User: The target is the bacterial Activator of Hsp90 ATPase homologue 1/2-like C-terminal domain-containing protein.

Target sequence: MNMPSAFASLPGAAGELSITRTFDAPRELVFRLWTDAEHVRRWWGPPAHPAAVLEMDVRPGGAWRGCLHGVEDGRKLWQGGVFQEVKAPERLAFTFAWDEEGERGLETLVTIDFTEQDGKTHMRFRQTPFQSAAERDGHQDGWNGSFDRFVDYLARTAL

Starting nanobody, numbered sequentially: QLQLVESGGGLVQAGGSMRLSCAASGFIFNYVMGWHRQAPGKQRELVAKIRRGKTKYDDSVKGRFTISRDNTKNTVYLQMNSLKVEDTAVYYCAASFRAGYGIITYWGQGTQVTVSS

Structure prediction before any mutation:
Amino acid sequence: MNMPSAFASLPGAAGELSITRTFDAPRELVFRLWTDAEHVRRWWGPPAHPAAVLEMDVRPGGAWRGCLHGVEDGRKLWQGGVFQEVKAPERLAFTFAWDEEGERGLETLVTIDFTEQDGKTHMRFRQTPFQSAAERDGHQDGWNGSFDRFVDYLARTAL
Amino acid sequence: QLQLVESGGGLVQAGGSMRLSCAASGFIFNYVMGWHRQAPGKQRELVAKIRRGKTKYDDSVKGRFTISRDNTKNTVYLQMNSLKVEDTAVYYCAASFRAGYGIITYWGQGTQVTVSS
Repeated sequence: MNMPSAFASLPGAAGELSITRTFDAPRELVFRLWTDAEHVRRWWGPPAHPAAVLEMDVRPGGAWRGCLHGVEDGRKLWQGGVFQEVKAPERLAFTFAWDEEGERGLETLVTIDFTEQDGKTHMRFRQTPFQSAAERDGHQDGWNGSFDRFVDYLARTAL
Repeated sequence: QLQLVESGGGLVQAGGSMRLSCAASGFIFNYVMGWHRQAPGKQRELVAKIRRGKTKYDDSVKGRFTISRDNTKNTVYLQMNSLKVEDTAVYYCAASFRAGYGIITYWGQGTQVTVSS
């Protein structure tokens, strides 16, 4: 049986990005801070590329669009997609792609599940498909930076 | 890491034709694949690039050069027709992709193309 050639060169789980985080807050609050554009634009993007623009219509079929601004080089990185699932307080799914040279780049699906244990929120964040570990790892670094900013934002907001 | 190996270069008379090949060690479907060239004493410049069937060419080669790719062989081609002495350069295959917030480019080692008058 021949392996599909599309994935023959991908190491390990190279086609899928997966991040698990635990937030010290109930999932209804976490979900709110992820689905209200006034909140999301304050934490979206890693420290080196924070969001300058974020617009979202948070419903199935609703579009979202963001612009990240490189702090050191001033580059503007546009991204966006469409919400596929919005199931408060437990699940979001949306398509994601960068703008690349006037065109939509690699389209992936982001799927996020929130569960609650002992008053804390466990988030399972997944994004697929990537064609290489380098693509996945670069996105993973960026998402982890954004989630660190979310943790800081959450701490200020929960007070 | 994606590896790129160019072949097909050599000596050719002006007005002649030559086809370069770039074999990739992995799947190239979503990469921006391209050919660049560097003449002696000059900076490396884009010649042609292709992404998902869309192509772009430097003005100096439009109508003479054609970039194409074969995804089943993970290979990119540059067909060069009506060659001029000015086309003499080392030709490099490149594969570019967005890795989060940056662009990574993998380069081949290059193949020499020499166009004699």

Advisor: All structures and binding effects here are computed, not measured.

User: What happens with lysine 49 to leucine and lysine 54 to arginine in the binder?

Advisor: These lysines form salt bridges with target Glu101 and Glu103, respectively. The variant is predicted to be neutral, so the parent sequence stays. Leu49 loses steady contact, while Arg54 keeps its bridge, probably because the positive charge remains.

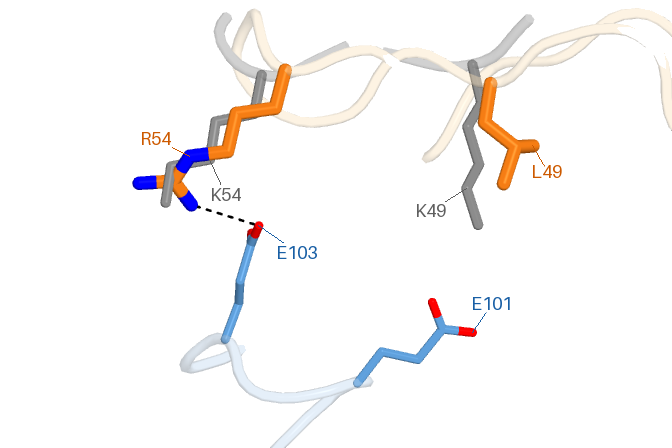
Lysine 49 to leucine and lysine 54 to arginine (old gray, new orange), with target Glu101 and Glu103 (blue). Throughout, dashed lines are the polar contacts of just the one model drawn; some don't hold up in repeat predictions, and the text doesn't count them.

User: Lysine 54 to tyrosine and alanine 99 to tyrosine?

Advisor: Lys54 pairs with target Glu103; Ala99 grazes the target helix around Glu135. These edits are expected to hurt. No reliable pose emerges, though lost charge or crowding could contribute.

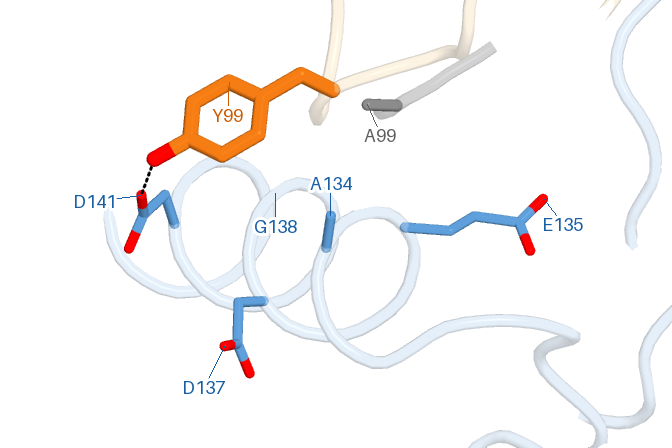
Alanine 99 to tyrosine, near target Glu135 and Gly138.

User: Lysine 54 to arginine with glycine 100 to tryptophan?

Advisor: Lys54 bridges to target Glu103, and Gly100's backbone hydrogen-bonds to target His139. Predicted binding is about the same. Arg54 keeps the bridge, and Trp100 meets target residues including Pro46, Leu68, Trp98 and Trp143. However, the pose shifts and binder Tyr101 leaves target Leu68 and Trp98, so gains may cancel losses.

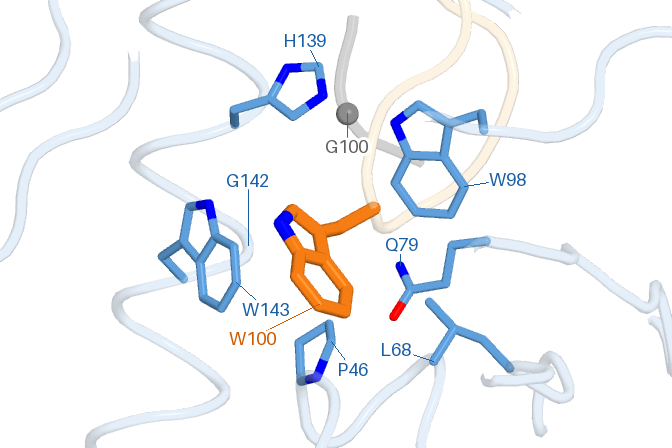
Glycine 100 to tryptophan, among target Pro46, Trp98 and Trp143.

User: Phenylalanine 27 to glutamine and glycine 100 to tyrosine?

Advisor: Phe27 rests on target Ala6, while Gly100 bonds to target His139. This is a poorer predicted binder, with no dependable pose. Bulk alone seems an insufficient explanation, since position 100 tolerates tryptophan.

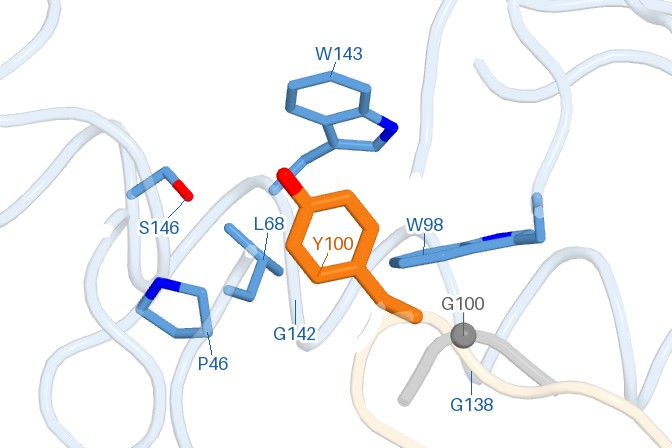
Glycine 100 to tyrosine, near target Trp98 and Trp143.

User: Arginine 52 to serine and glycine 100 to glutamate?

Advisor: Arg52 brushes the target loop from Arg104 to Leu106; Gly100 holds target His139. The pair is predicted to be deleterious. Placement is uncertain, but a more negative binder may suit this glutamate-rich site poorly.

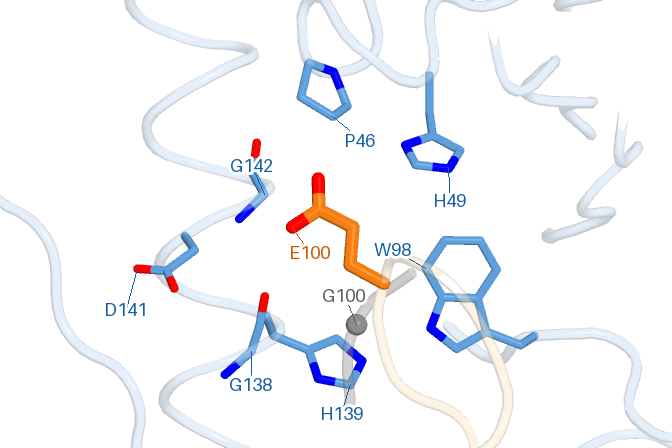
Glycine 100 to glutamate, overlaid on the parent pose near target Trp98 and His139.

User: Phenylalanine 27 to leucine with glycine 100 to aspartate?

Advisor: The originals contact target Ala6 and His139, respectively. The edits are expected to hurt. New contacts are unclear, though burying a carboxylate beside aromatic rings could be costly.

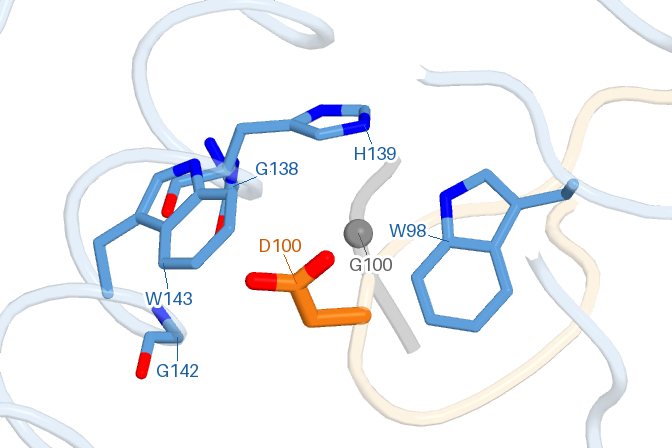
Glycine 100 to aspartate, near target Trp98, His139 and Trp143.

User: Tyrosine 31 to arginine and phenylalanine 97 to leucine?

Advisor: Tyr31 skims target Gln131 and Ser132; Phe97 lies against target Ala134 and Glu135. The prediction is neutral. Arg31 stays peripheral and Leu97 retains the Glu135 contact, suggesting neither ring is essential.

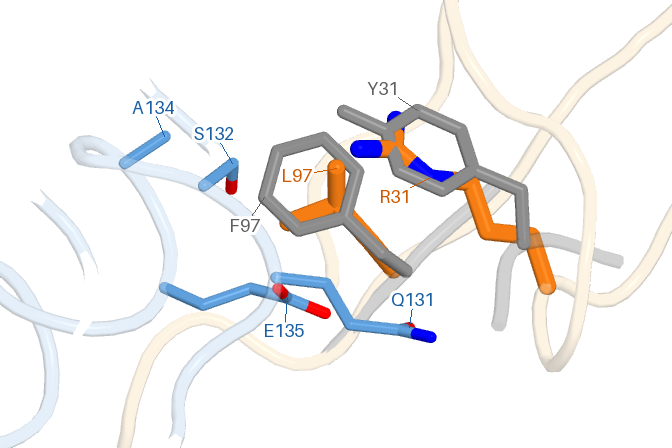
Tyrosine 31 to arginine and phenylalanine 97 to leucine, near target Gln131 and Glu135.

User: Tyrosine 31 to histidine and arginine 98 to aspartate?

Advisor: Tyr31 lightly touches target Gln131 and Ser132. Arg98 leans on target Trp98, close to the target's like-charged Arg75. This variant is a poorer predicted binder. It has no trustworthy pose; losing arginine's packing may outweigh any relief from repulsion.

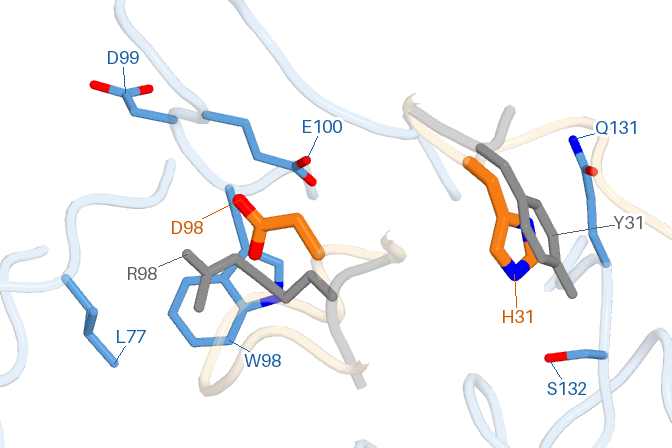
Tyrosine 31 to histidine and arginine 98 to aspartate, overlaid on the parent pose near target Gln131 and Trp98.

User: Phenylalanine 29 to tyrosine with arginine 98 to glutamate?

Advisor: Phe29 lacks a steady partner, and Arg98 sits against target Trp98. The combination is predicted to be deleterious. The pose is unresolved, but target Asp99 and Glu100 might repel either acid at position 98.

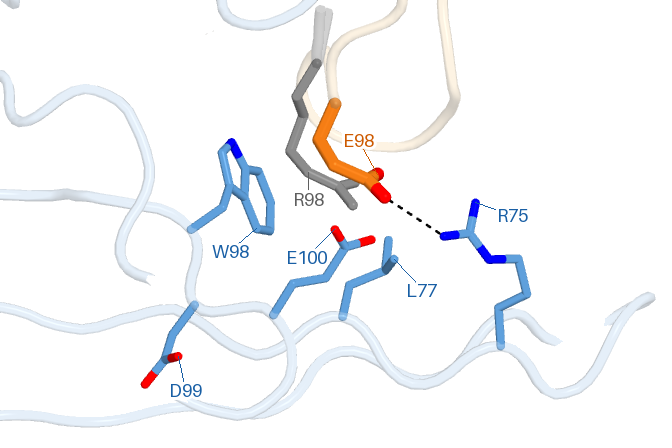
Arginine 98 to glutamate, near target Arg75, Trp98 and Glu100.

User: Phenylalanine 27 to glycine and tyrosine 31 to leucine?

Advisor: Phe27 touches target Ala6; Tyr31 grazes target Gln131 and Ser132. Little change is expected. Neither replacement makes steady contact, so these rings apparently contribute little in this parent sequence.

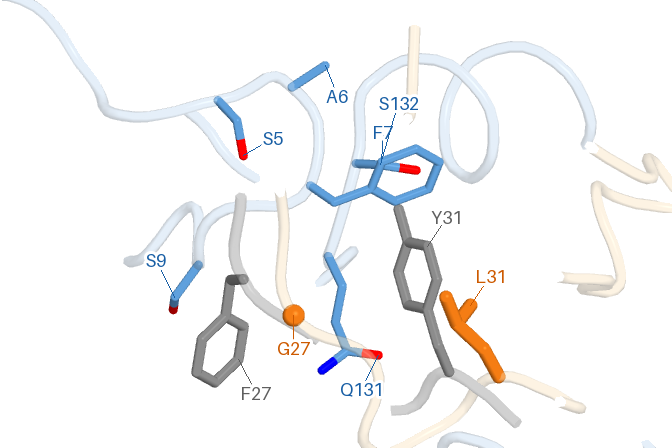
Phenylalanine 27 to glycine and tyrosine 31 to leucine, near target Ala6 and Gln131.

User: Alanine 99 to leucine and tyrosine 101 to proline?

Advisor: Ala99 skims the target helix. Tyr101 occupies a target pocket of Pro46, His49, Leu68, Leu77, Trp98 and Gly142. The edits are expected to hurt. No convincing pose results; proline may underfill the pocket or distort the binder's CDR3 loop.

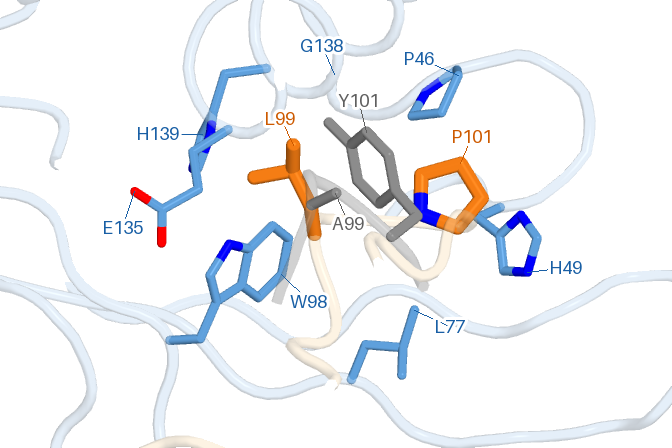
Alanine 99 to leucine and tyrosine 101 to proline, near target Glu135, Pro46 and His49.

User: Asparagine 30 to tyrosine and glycine 100 to glutamine?

Advisor: Asn30 meets target Gln131, and Gly100 bonds to target His139. Predicted binding is poorer. Without a reliable pose, the contacts offer no explanation.

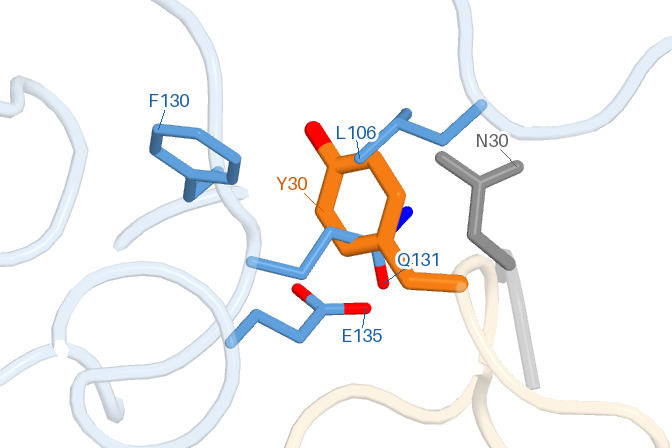
Asparagine 30 to tyrosine, overlaid on the parent pose near target Leu106 and Gln131.

User: Asparagine 30 to arginine with alanine 99 to leucine?

Advisor: Asn30 contacts target Gln131; Ala99 borders the target helix. This is predicted to be deleterious. The geometry is uncertain, but every enlargement of Ala99 accompanies a decline, hinting at limited room.

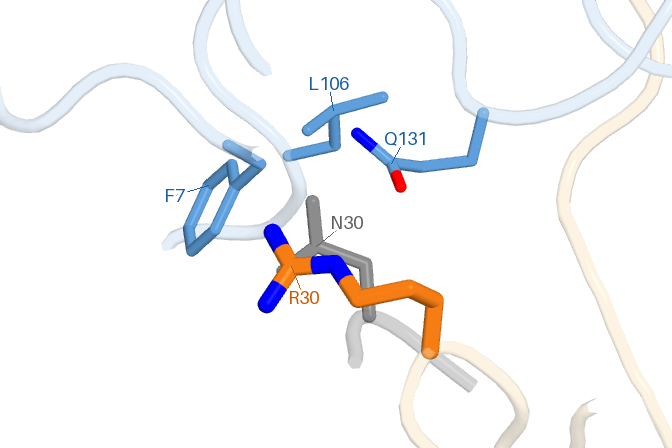
Asparagine 30 to arginine, near target Phe7, Leu106 and Gln131.

User: Arginine 51 to phenylalanine and tyrosine 101 to leucine?

Advisor: Arg51 forms a salt bridge with target Glu103, and Tyr101 fills the pocket. This is a far better predicted binder and becomes the parent sequence. Phe51 lies along target Glu100, Glu101, Glu103 and Gly105, while Leu101 retains only target Pro46 and His49. Binder Arg52 gains a hydrogen bond to target Arg104's backbone. The new ring may seat the binder more snugly against this loop, though neither edit is tested alone.

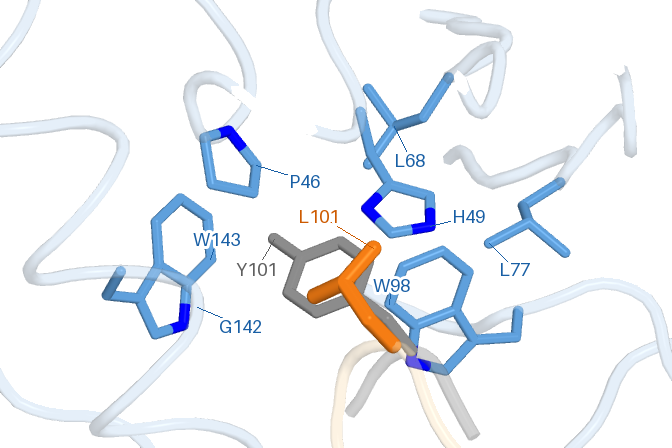
Tyrosine 101 to leucine, among target Pro46, His49 and Trp98.

User: Phenylalanine 97 to serine and leucine 101 to proline?

Advisor: Phe97 rests on target Ala134 and Glu135, and Leu101 on target Pro46 and His49. The pair is expected to hurt greatly. No dependable pose emerges. Both variants with Pro101 decline, making its constrained backbone a suspect.

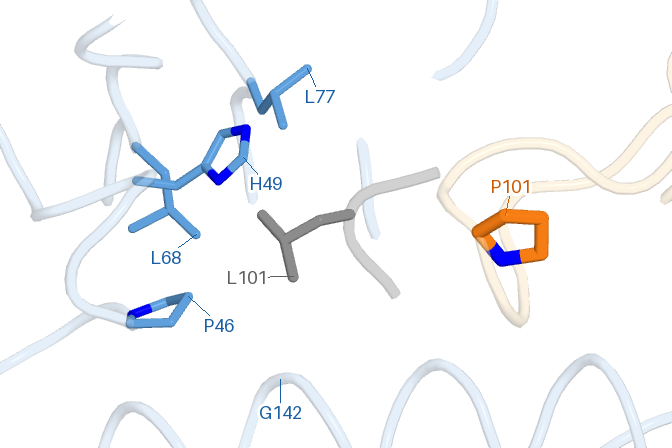
Leucine 101 to proline, overlaid on the parent pose near target Pro46 and His49.

User: Tyrosine 31 to glutamine and lysine 54 to tyrosine?

Advisor: Tyr31 now packs against target Gln131, and Lys54 against target Glu103. The variant is predicted to be strongly deleterious. Gln31 scarcely reaches its partner, and Tyr54 moves to target Glu101. Reduced packing and lost positive charge beside an acidic loop may both matter.

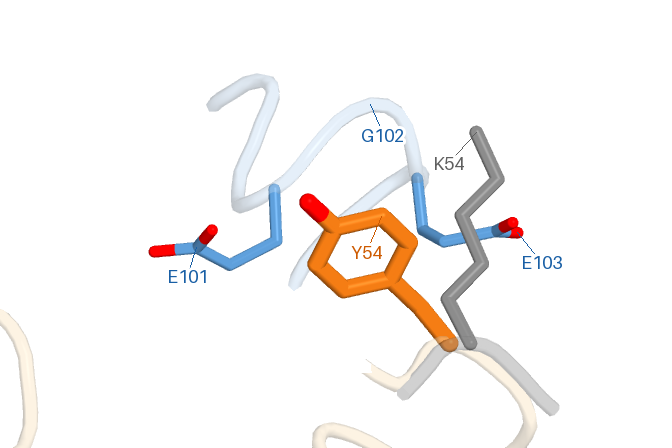
Lysine 54 to tyrosine, beside target Glu101, Gly102 and Glu103.

User: Arginine 52 to lysine with leucine 101 to phenylalanine?

Advisor: Arg52 contacts target Glu103 and the Arg104 backbone; Leu101 touches target Pro46 and His49. These edits are expected to help, and both enter the parent sequence. Lys52 preserves arginine's contacts, while Phe101 additionally reaches target Leu68, Leu77, Trp98 and Gly142. Fuller hydrophobic packing is a plausible reason, although lysine may contribute.

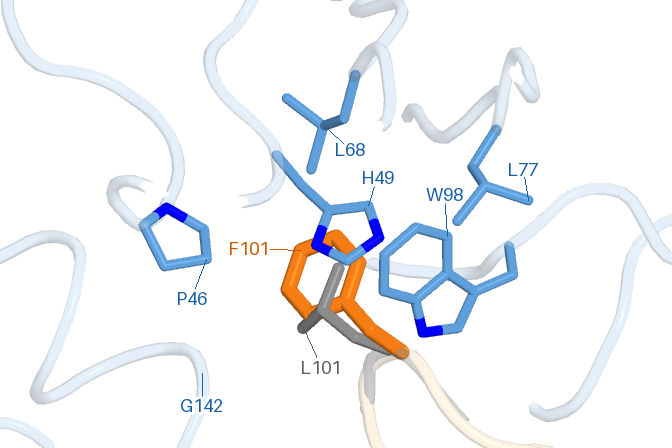
Leucine 101 to phenylalanine, among target Leu68, Leu77 and Trp98.

User: Phenylalanine 27 to tryptophan and phenylalanine 97 to serine?

Advisor: Phe27 now contacts target Met3, Phe7 and Ala8; Phe97 lies on target Ala134 and Glu135. The pair is predicted to be beneficial and is carried forward. Trp27 spans target Met1 through Pro4 plus Phe7, and Ser97 hydrogen-bonds to target Glu135. The broader ring and the polar partner could both help. This also points toward proline as the problem in Ser97's earlier pairing.

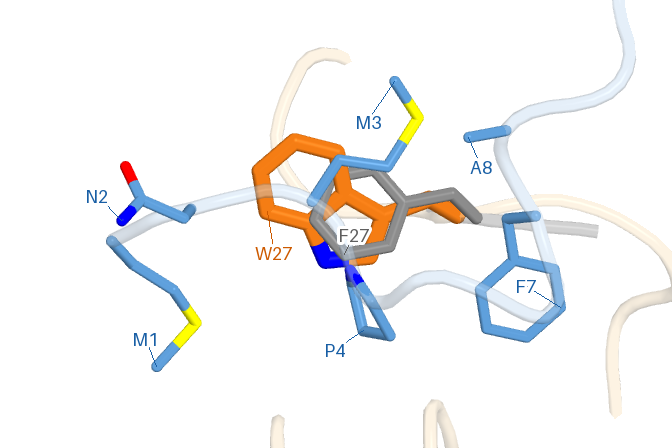
Phenylalanine 27 to tryptophan, beside target Met1, Met3, Pro4 and Phe7.

User: Which design ranks highest overall?

Advisor: That last variant, a far better predicted binder than the start: QLQLVESGGGLVQAGGSMRLSCAASGWIFNYVMGWHRQAPGKQRELVAKIFKGKTKYDDSVKGRFTISRDNTKNTVYLQMNSLKVEDTAVYYCAASSRAGFGIITYWGQGTQVTVSS

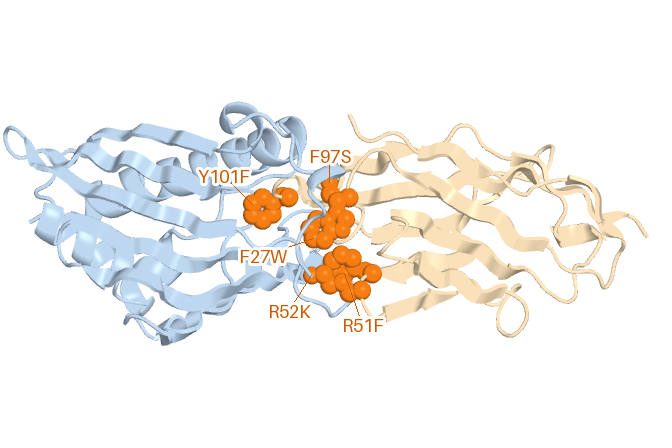
The final complex, with the target pale blue, the binder pale orange and side chains differing from the start as orange spheres.

User: What does this target want from a binder?

Advisor: The predictions favor a hydrophobic side chain at binder position 101, with phenylalanine filling the pocket around target Leu68, Leu77 and Trp98. Along the target's acidic loop, they favor Phe51 for packing, flanked by positive residues: Lys49 and Lys54 bridge to target Glu101 and Glu103, and Lys52 bonds to the loop's backbone. Binder Arg98 covers target Trp98 and pairs with target Glu100. A broad aromatic, Trp27, suits the target's N-terminus, while the binder's small Ser97, Ala99 and Gly100 fit against the helix.

The predictions discourage proline at binder position 101, acids at 98 or 100, bulk at 99 and tyrosine at 54. Because the edits come in pairs, each single-position preference remains an inference.